Engineer: An arginine on one strand of the target has a phenylalanine and a tyrosine of our nanobody lying against it. The target is a TIGR04076 family protein from Bacillota.

Its sequence is: MAQSYDVVVTVKSQKGHCGWGHKEGDSWKITGTTPSGMCLAGFAAILPAVRTYMMGGVHPWEKDEDATDLCCQDALNPVVFEIRRVPKE

The starting nanobody is: QVQLVESGGGLVQSGDSLRLSCTASGRISSFIFIGWYRQAPGKRRELVADIFSSDYLRYADSVKGRFTISRDNTKDTVYLQMNSLKPEDTAVYYCNALDSSSNENYWGKGTQVTVSS

Predicted structure:
């Protein structure tokens, strides 16, 4: 069986006002279900990268293949997330 | 519920060093990461440094080369060695951890670091 991963999501930066109150350092571990308390627009935006990492894929343009940054869908009040794969425990 | 307690803050002069400690009430080996954020008055909270259970390190660009994070799993303590301190480092420093099993994101109450010119 191919190796799968968990994913750690961390708020890296936030501009303006996040309607769901996300702040720098807020973090979630994703193991298979949706993370409690994460903004839907943020989760929707990062989901493809999360799925790629969980299935053992990488983003070939990244210098650090274990991580990528994506922003939420709110252009006026963007939240930037670091999406980092970690070994399953 | 895990508690994180910071210590080692204080008033120092530019160029001085300080070492911060964060002690957990539980085992730090159960955290995916543990480390430090800081917040100055009127500014947003920002990452300073943290260390993953895999020993992967994250540092803010503004502190690379000056600050060093380390941990002692036997004492359930993480340390931040802060060298060559600048007035811009003045902030409340918060310990932060993400617990692997509970998926809980814990924050300490913070310790004040003030660097005078």
């Amino acid at each position: 069986m191919a190796q799968s991963y968990d994913v750690v999501v961390t708020v890296k930066s936030q501009k303006g006002h996040c309607g769901w109150g996300h702040k720098e350092g807020d973090s979630w571990k994703i193991t298979g279900t949706t993370p409690s308390g994460m903004c839907l627009a943020g989760f929707a935006a990062i989901l493809p990268a999360v799925r790629t990492y969980m299935m053992g894929g990488v983003h070939p343009w990244e210098k650090d293949e274990d991580a990528t940054d994506l922003c939420c869908q709110d252009a006026l009040n963007p939240v930037v997330f670091e999406i980092r794969r970690v070994p399953k425990e | 519920q895990v508690q994180l307690v910071e210590s080692g803050g204080g008033l120092v002069q530019s160029g001085d060093s300080l070492r911060l400690s964060c002690t957990a009430s539980g085992r730090i080996s159960s955290f995916i990461f543990i480390g430090w954020y800081r917040q100055a008055p009127g500014k947003r909270r920002e990452l300073v440094a943290d260390i993953f259970s895999s020993d992967y390190l994250r540092y803010a660009d503004s502190v690379k080369g000056r600050f060093t994070i380390s941990r002692d799993n036997t004492k359930d303590t993480v340390y931040l060695q802060m060298n060559s301190l600048k007035p811009e480092d003045t902030a409340v420093y918060y310990c932060n951890a993400l617990d692997s099993s509970s998926n809980e994101n814990y924050w300490g109450k913070g310790t004040q670091v003030t660097v005078s010119s």

Analyst: That arginine is R84, numbering sequentially along each chain with no antibody scheme. The site is mostly strands, and also takes in the target's V8, T10, E82 and the stretch from E24 to K29. All the structures and outcomes here come from computation, and none from experiment.

Engineer: In the binder's CDR2, R58 hydrogen-bonds to the target's T10 and forms a salt bridge with its E82. What does R58Y do?

Analyst: It is predicted to destabilize the complex greatly, and no reliable binding arrangement emerges. Tyrosine can donate a hydrogen bond but has no positive charge to pair with E82, which is probably the problem.

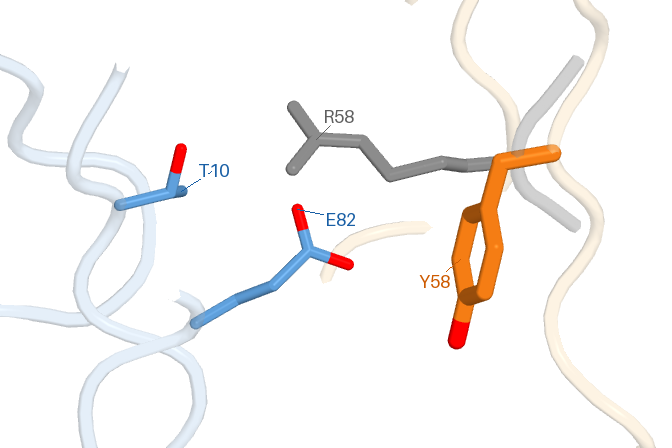
R58Y overlaid on the incumbent's pose, with the old side chain gray, the new one orange, and target T10 and E82 blue. Throughout, dashed lines are the polar contacts of just the one model drawn; the text follows the consensus of the predictions, so the two can differ.

Engineer: N105 in CDR3 hydrogen-bonds to the backbone of target S27. How does N105L fare?

Analyst: A large destabilization is predicted, with the nanobody's placement left uncertain. Leucine is close to asparagine in size but lacks the amide, so it likely leaves that backbone without a partner.

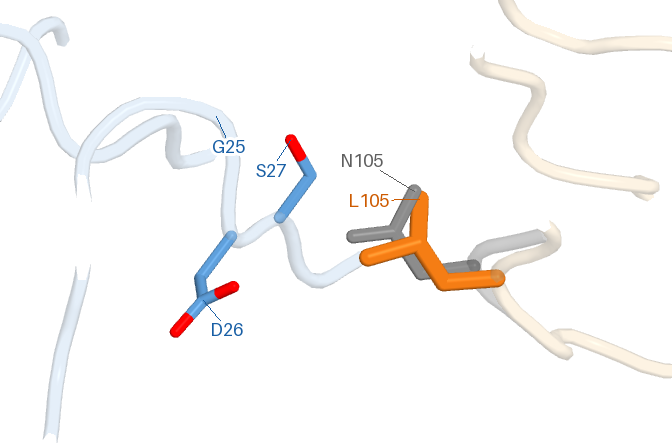
N105L laid onto the incumbent's pose, beside target G25, D26 and S27.

Engineer: What about D55S? That CDR2 aspartate makes no lasting contact with the target.

Analyst: The mutation is predicted to destabilize the complex severely, and no dependable pose remains. The contacts don't explain this, though the aspartate might help shape its loop.

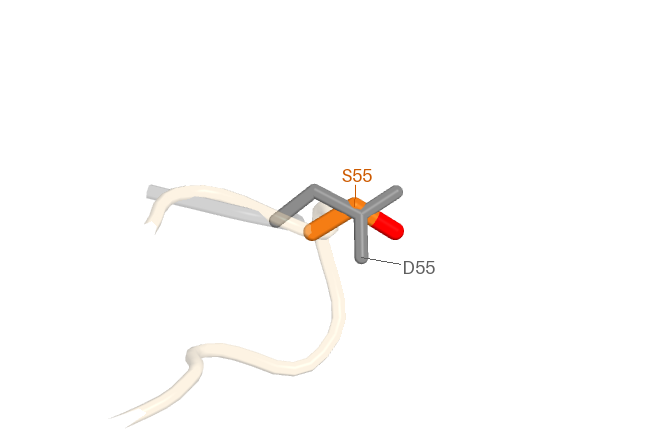
D55S, with no target residue near enough to be drawn.

Engineer: L98 in CDR3 rests against target S27. What happens with L98W?

Analyst: The complex is predicted to be much less stable, with no clear docking position. The indole ring may be too bulky for the space leucine occupies against the strand.

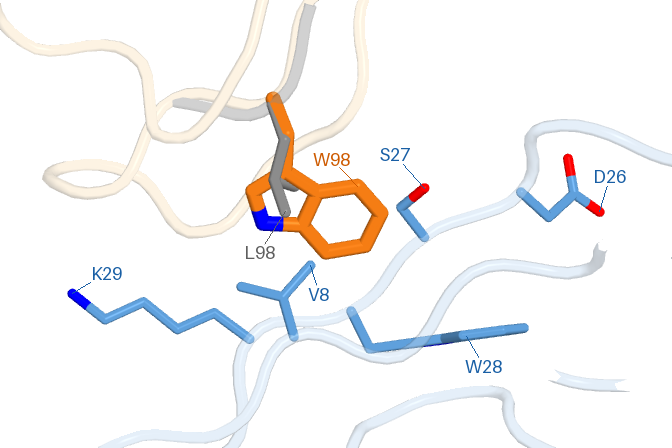
L98W overlaid on the incumbent's pose, with target V8 and D26 through K29.

Engineer: S100, also in CDR3, hydrogen-bonds to the target's K29 and E89. And S100D?

Analyst: It is predicted to destabilize the complex. The aspartate forms a salt bridge with K29, but the bond to E89 goes, and binder N103 stops packing against K29. Repulsion from E89 may help outweigh the new charge pair.

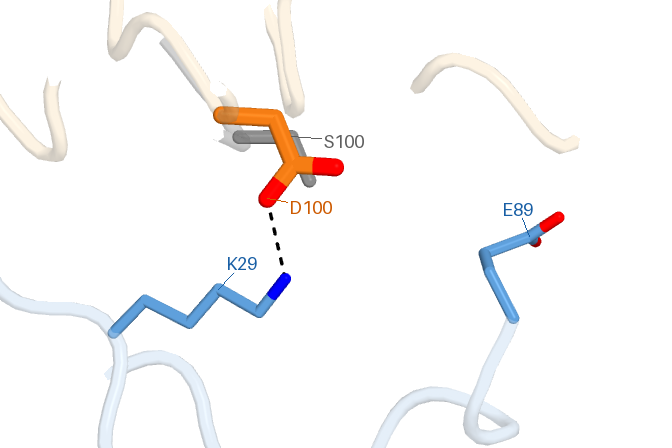
S100D with target K29 and E89.

Engineer: Y56 in CDR2 lies against target R84 and hydrogen-bonds to it. How does Y56R compare?

Analyst: Strong destabilization is predicted, and the mutant has no convincing pose. It swaps a ring suited to lying along arginine for another positive charge, which R84 would plausibly repel.

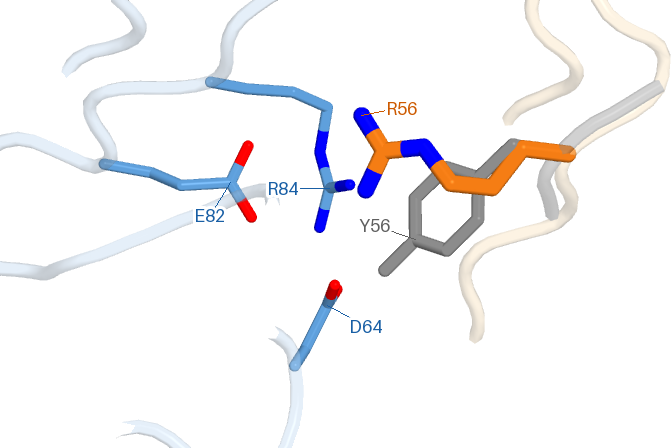
Y56R laid onto the incumbent's pose, near target D64, E82 and R84.

Engineer: Back at the serine that bonds to target K29 and E89, what does S100V give?

Analyst: It is predicted to destabilize the complex sharply, leaving the binding geometry unresolved. Valine is branched and has no hydroxyl, so it probably offers those charged side chains nothing in place of their hydrogen bonds.

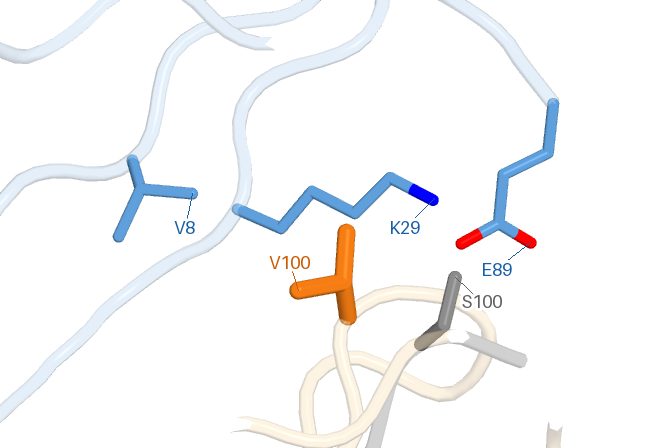
S100V overlaid on the incumbent's pose, with target V8, K29 and E89.

Engineer: And S100R, replacing the same serine beside the same partners?

Analyst: Here too a large loss of stability is predicted, with no trustworthy pose. Arginine could in principle pair with target E89, but its length and its charge next to K29 may count against it.

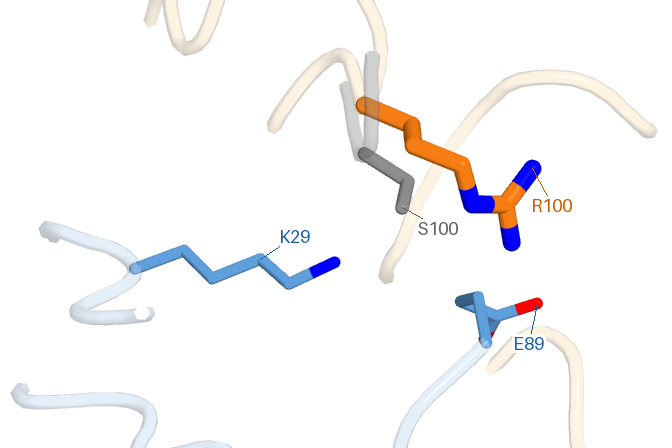
S100R beside target K29 and E89.

Engineer: R58G removes the binder side chain that reaches target T10 and E82. What follows?

Analyst: The complex is predicted to be greatly destabilized, and the nanobody cannot be placed with confidence. As with tyrosine, the missing salt bridge is a likely cause, and glycine may also loosen the backbone.

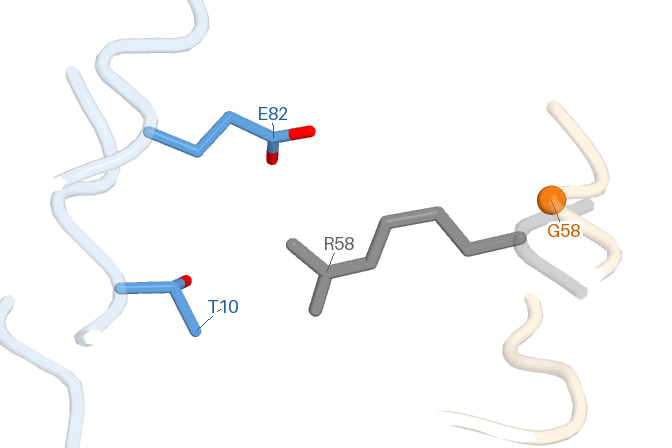
R58G with target T10 and E82.

Engineer: How about N105M, at the asparagine bonded to the target's S27 backbone?

Analyst: That is predicted to destabilize the complex heavily, and no well-defined pose results. Methionine is more flexible than leucine, but flexibility apparently cannot replace the amide's hydrogen bond.

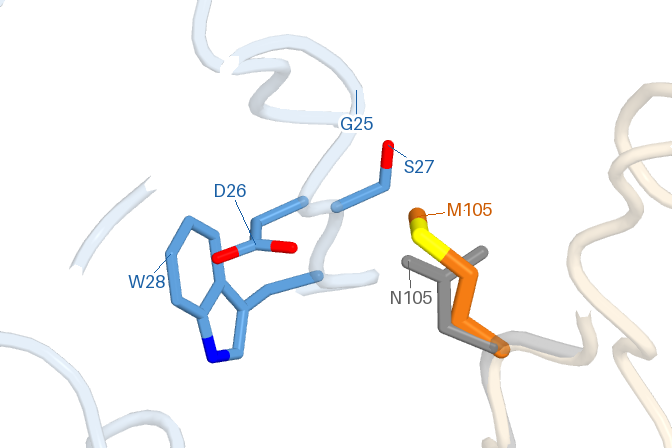
N105M laid onto the incumbent's pose, along target G25 through W28.

Engineer: F52 in CDR2 sits against the target's V8, R84 and V86. What does F52D do?

Analyst: The prediction is a severe destabilization, without a credible binding arrangement. Although aspartate might attract R84, it would put a charge beside the valines and remove the ring that covers them, probably a poor trade.

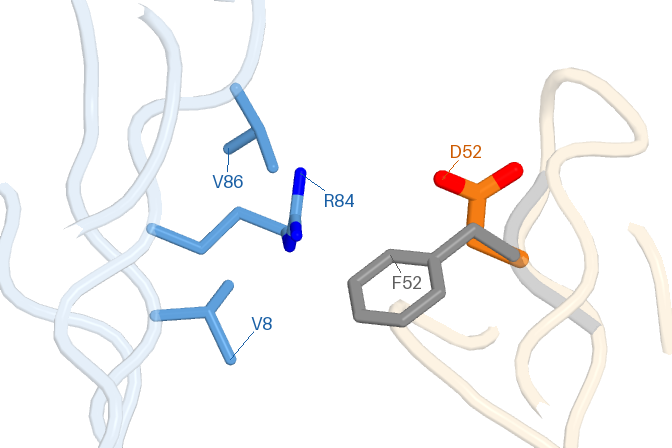
F52D overlaid on the incumbent's pose, with target V8, R84 and V86.

Engineer: Y56M replaces the tyrosine that both touches and hydrogen-bonds to target R84. What is the result?

Analyst: This mutation is predicted to destabilize the complex. Methionine still lies against R84 but makes no hydrogen bond, and binder R44 loses its salt bridge with target E24. The retained packing may be why it costs less than arginine does here.

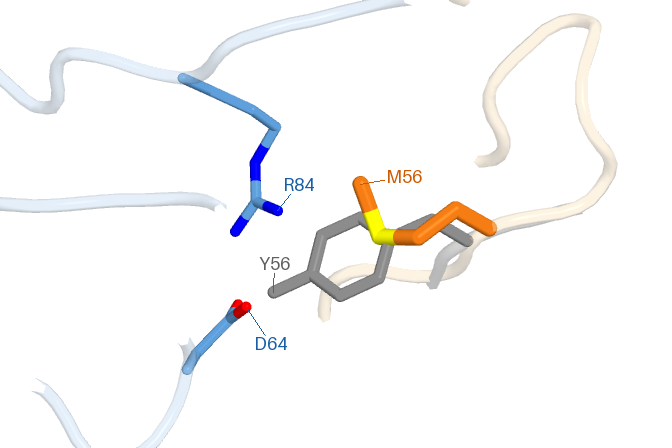
Y56M near target D64 and R84.

Engineer: N96, at the base of CDR3, only grazes target G25. What about N96H?

Analyst: It is predicted to stabilize the complex, so this mutant replaces the starting design as the incumbent. Histidine presses against G25 and hydrogen-bonds to its backbone. Glycine leaves the main chain accessible, and the larger imidazole probably spans a gap that asparagine cannot.

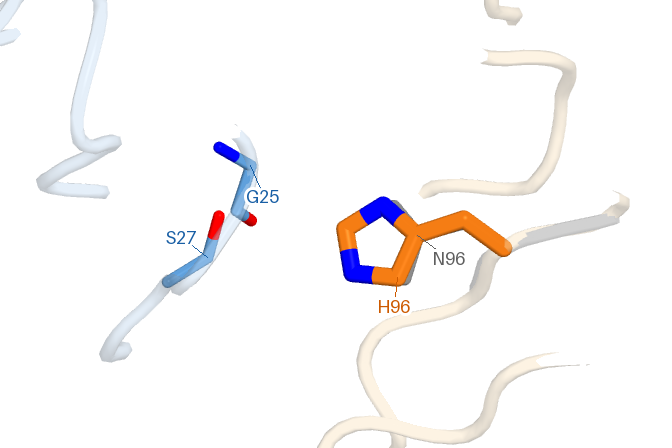
N96H with target G25 and S27.

Engineer: With H96 carried forward, what does R58S do to the arginine that engages target T10 and E82?

Analyst: Against the new incumbent, it is predicted to destabilize the complex greatly, and the pose becomes uncertain. Serine is polar but short and neutral. Like tyrosine and glycine, it suggests that this position needs arginine's reach and charge.

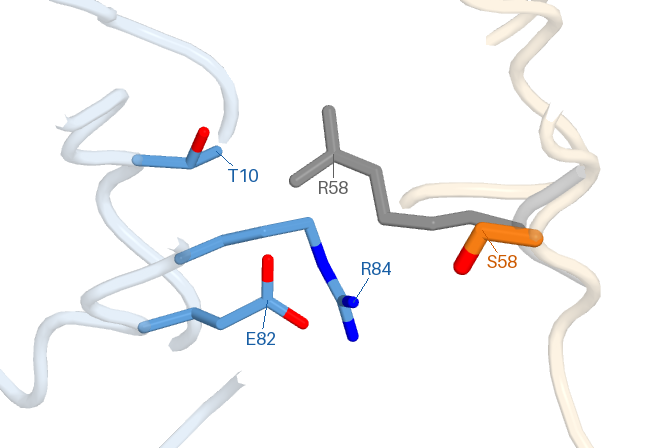
R58S laid onto the incumbent's pose, with target T10, E82 and R84.

Engineer: Binder L98 now touches target W28 as well as S27. How does L98Y fare?

Analyst: Predicted stability falls steeply, with no reliable placement. Together with the tryptophan result, this suggests that a broad, rigid ring fits poorly where leucine sits.

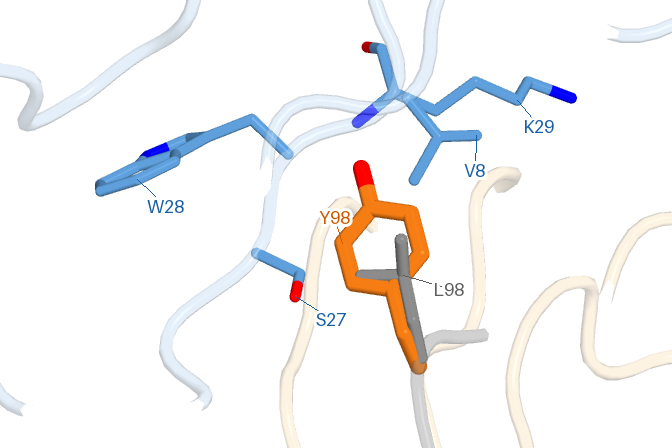
L98Y overlaid on the incumbent's pose, near target V8, S27, W28 and K29.

Engineer: F52 still covers target V8, R84 and V86. What does F52D do alongside H96?

Analyst: It is again predicted to destabilize the complex severely, and no clear pose appears. The histidine's added bond seemingly cannot make up for uncovering that nonpolar patch.

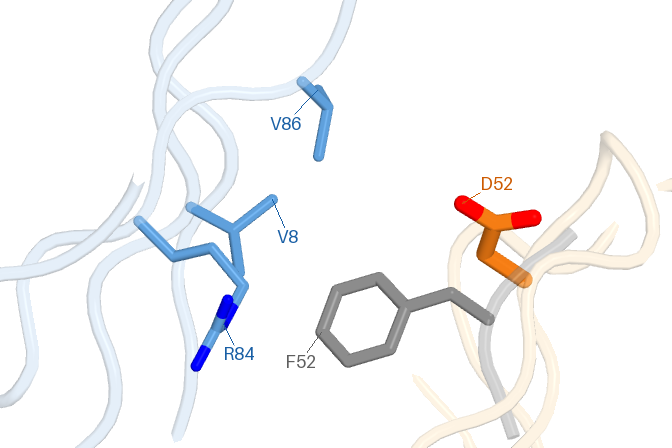
F52D with target V8, R84 and V86.

Engineer: In this incumbent, S100 hydrogen-bonds only to target K29. What about S100L?

Analyst: A far less stable complex is predicted, with its geometry in doubt. Leucine, like valine, has no side-chain group to accept lysine's hydrogen bond. Arginine is no acceptor either, whereas aspartate is and costs least, so a small acceptor seems to suit this spot.

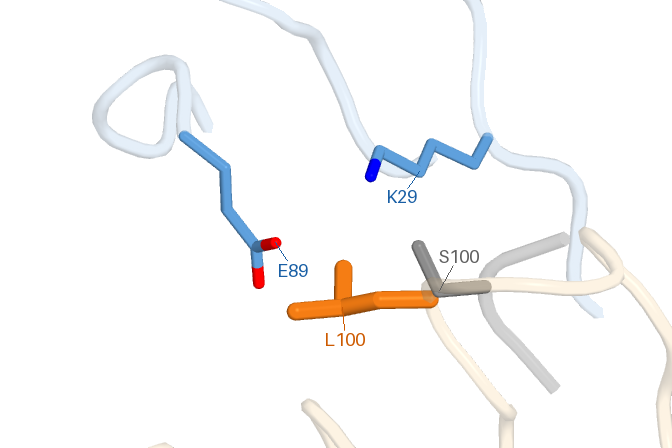
S100L beside target K29 and E89.

Engineer: N105 now leans on target S27 besides bonding to its backbone. How does N105M do in this setting?

Analyst: It is predicted to destabilize the complex, though less drastically than it does in the starting design. Methionine lies against target D26 instead of S27. Binder S100 gains a backbone hydrogen bond to target K29, while binder L98 loses touch with W28. The new contacts probably don't repay the lost amide bond.

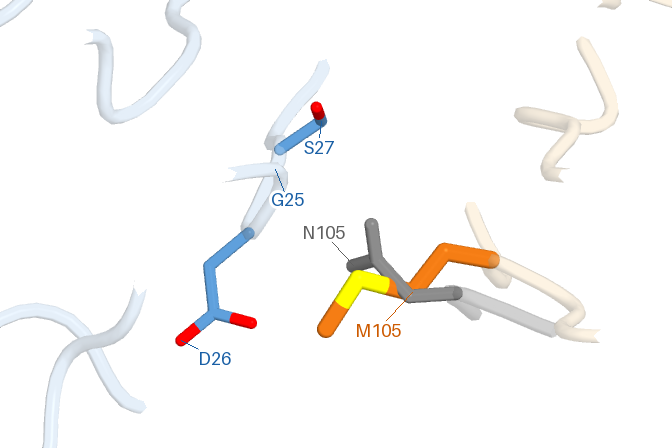
N105M with target G25, D26 and S27.

Engineer: F33 in CDR1 contacts the target's V8 and S27. What does F33I do?

Analyst: It is predicted to stabilize the complex, and the mutant becomes the incumbent. Isoleucine keeps V8 and gives up S27. Binder I32 and Y37 regain their starting contacts with target V8 and E24 respectively, and binder R58 now packs against T10. H96 stops pressing on target G25 but keeps its hydrogen bond. The smaller side chain may let its neighbours settle closer to the strands.

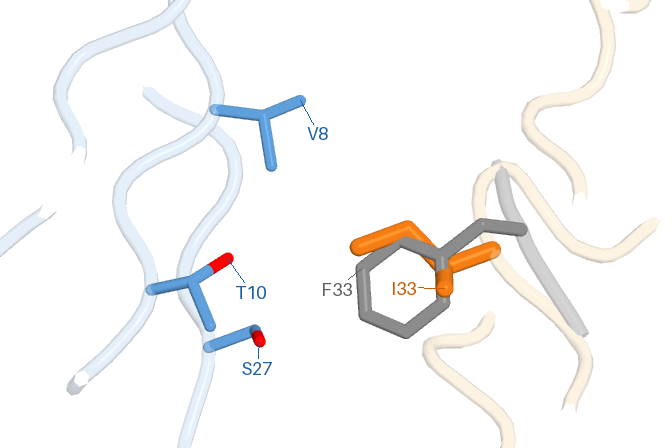
F33I with target V8, T10 and S27.

Engineer: Which design comes out best overall?

Analyst: The F33I/N96H mutant. Together its mutations are predicted to stabilize the complex greatly relative to the start, although confidence in the modelled interface is only moderate.

Its sequence is: QVQLVESGGGLVQSGDSLRLSCTASGRISSFIIIGWYRQAPGKRRELVADIFSSDYLRYADSVKGRFTISRDNTKDTVYLQMNSLKPEDTAVYYCHALDSSSNENYWGKGTQVTVSS

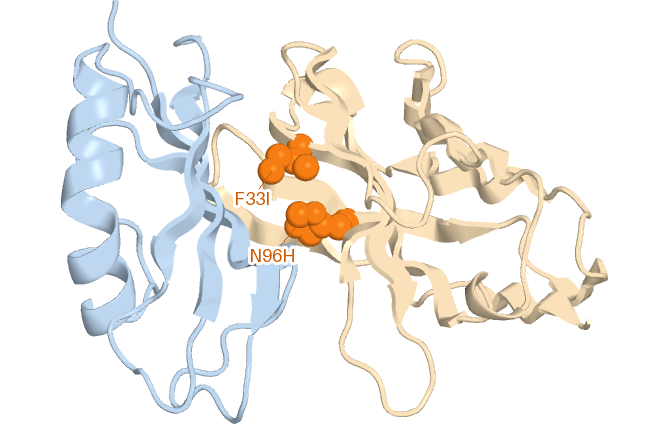
The whole final complex, with the target pale blue, the binder pale orange, and the side chains changed by F33I/N96H as orange spheres.

Engineer: So what does this target want from a binder?

Analyst: In CDR2, the predictions favor a hydrophobic ring at 52 over target V8, R84 and V86, a tyrosine at 56 to lie along R84 and bond to it, and an arginine at 58 to reach T10 and E82. They also prefer aspartate to serine at 55, for unclear reasons. In CDR1, isoleucine at 33 is favored over phenylalanine beside target V8.

In CDR3, they favor polar side chains that bond to the target's backbone, with histidine at 96 for G25 and asparagine at 105 for S27. Leucine suits 98, against target S27 and W28, and serine suits 100, beside K29. The binder's framework residues Y37, R44, R45 and W107 meet target Q14 and E24 through D26, and its I32 and N103 touch K29, but no mutant tests them.

The predictions argue against large aromatics at 98, nonpolar residues at 100 or 105, and removing the arginine at 58. They also disfavor adding a charge at 52, 56 or 100, even where an opposite charge lies nearby on the target.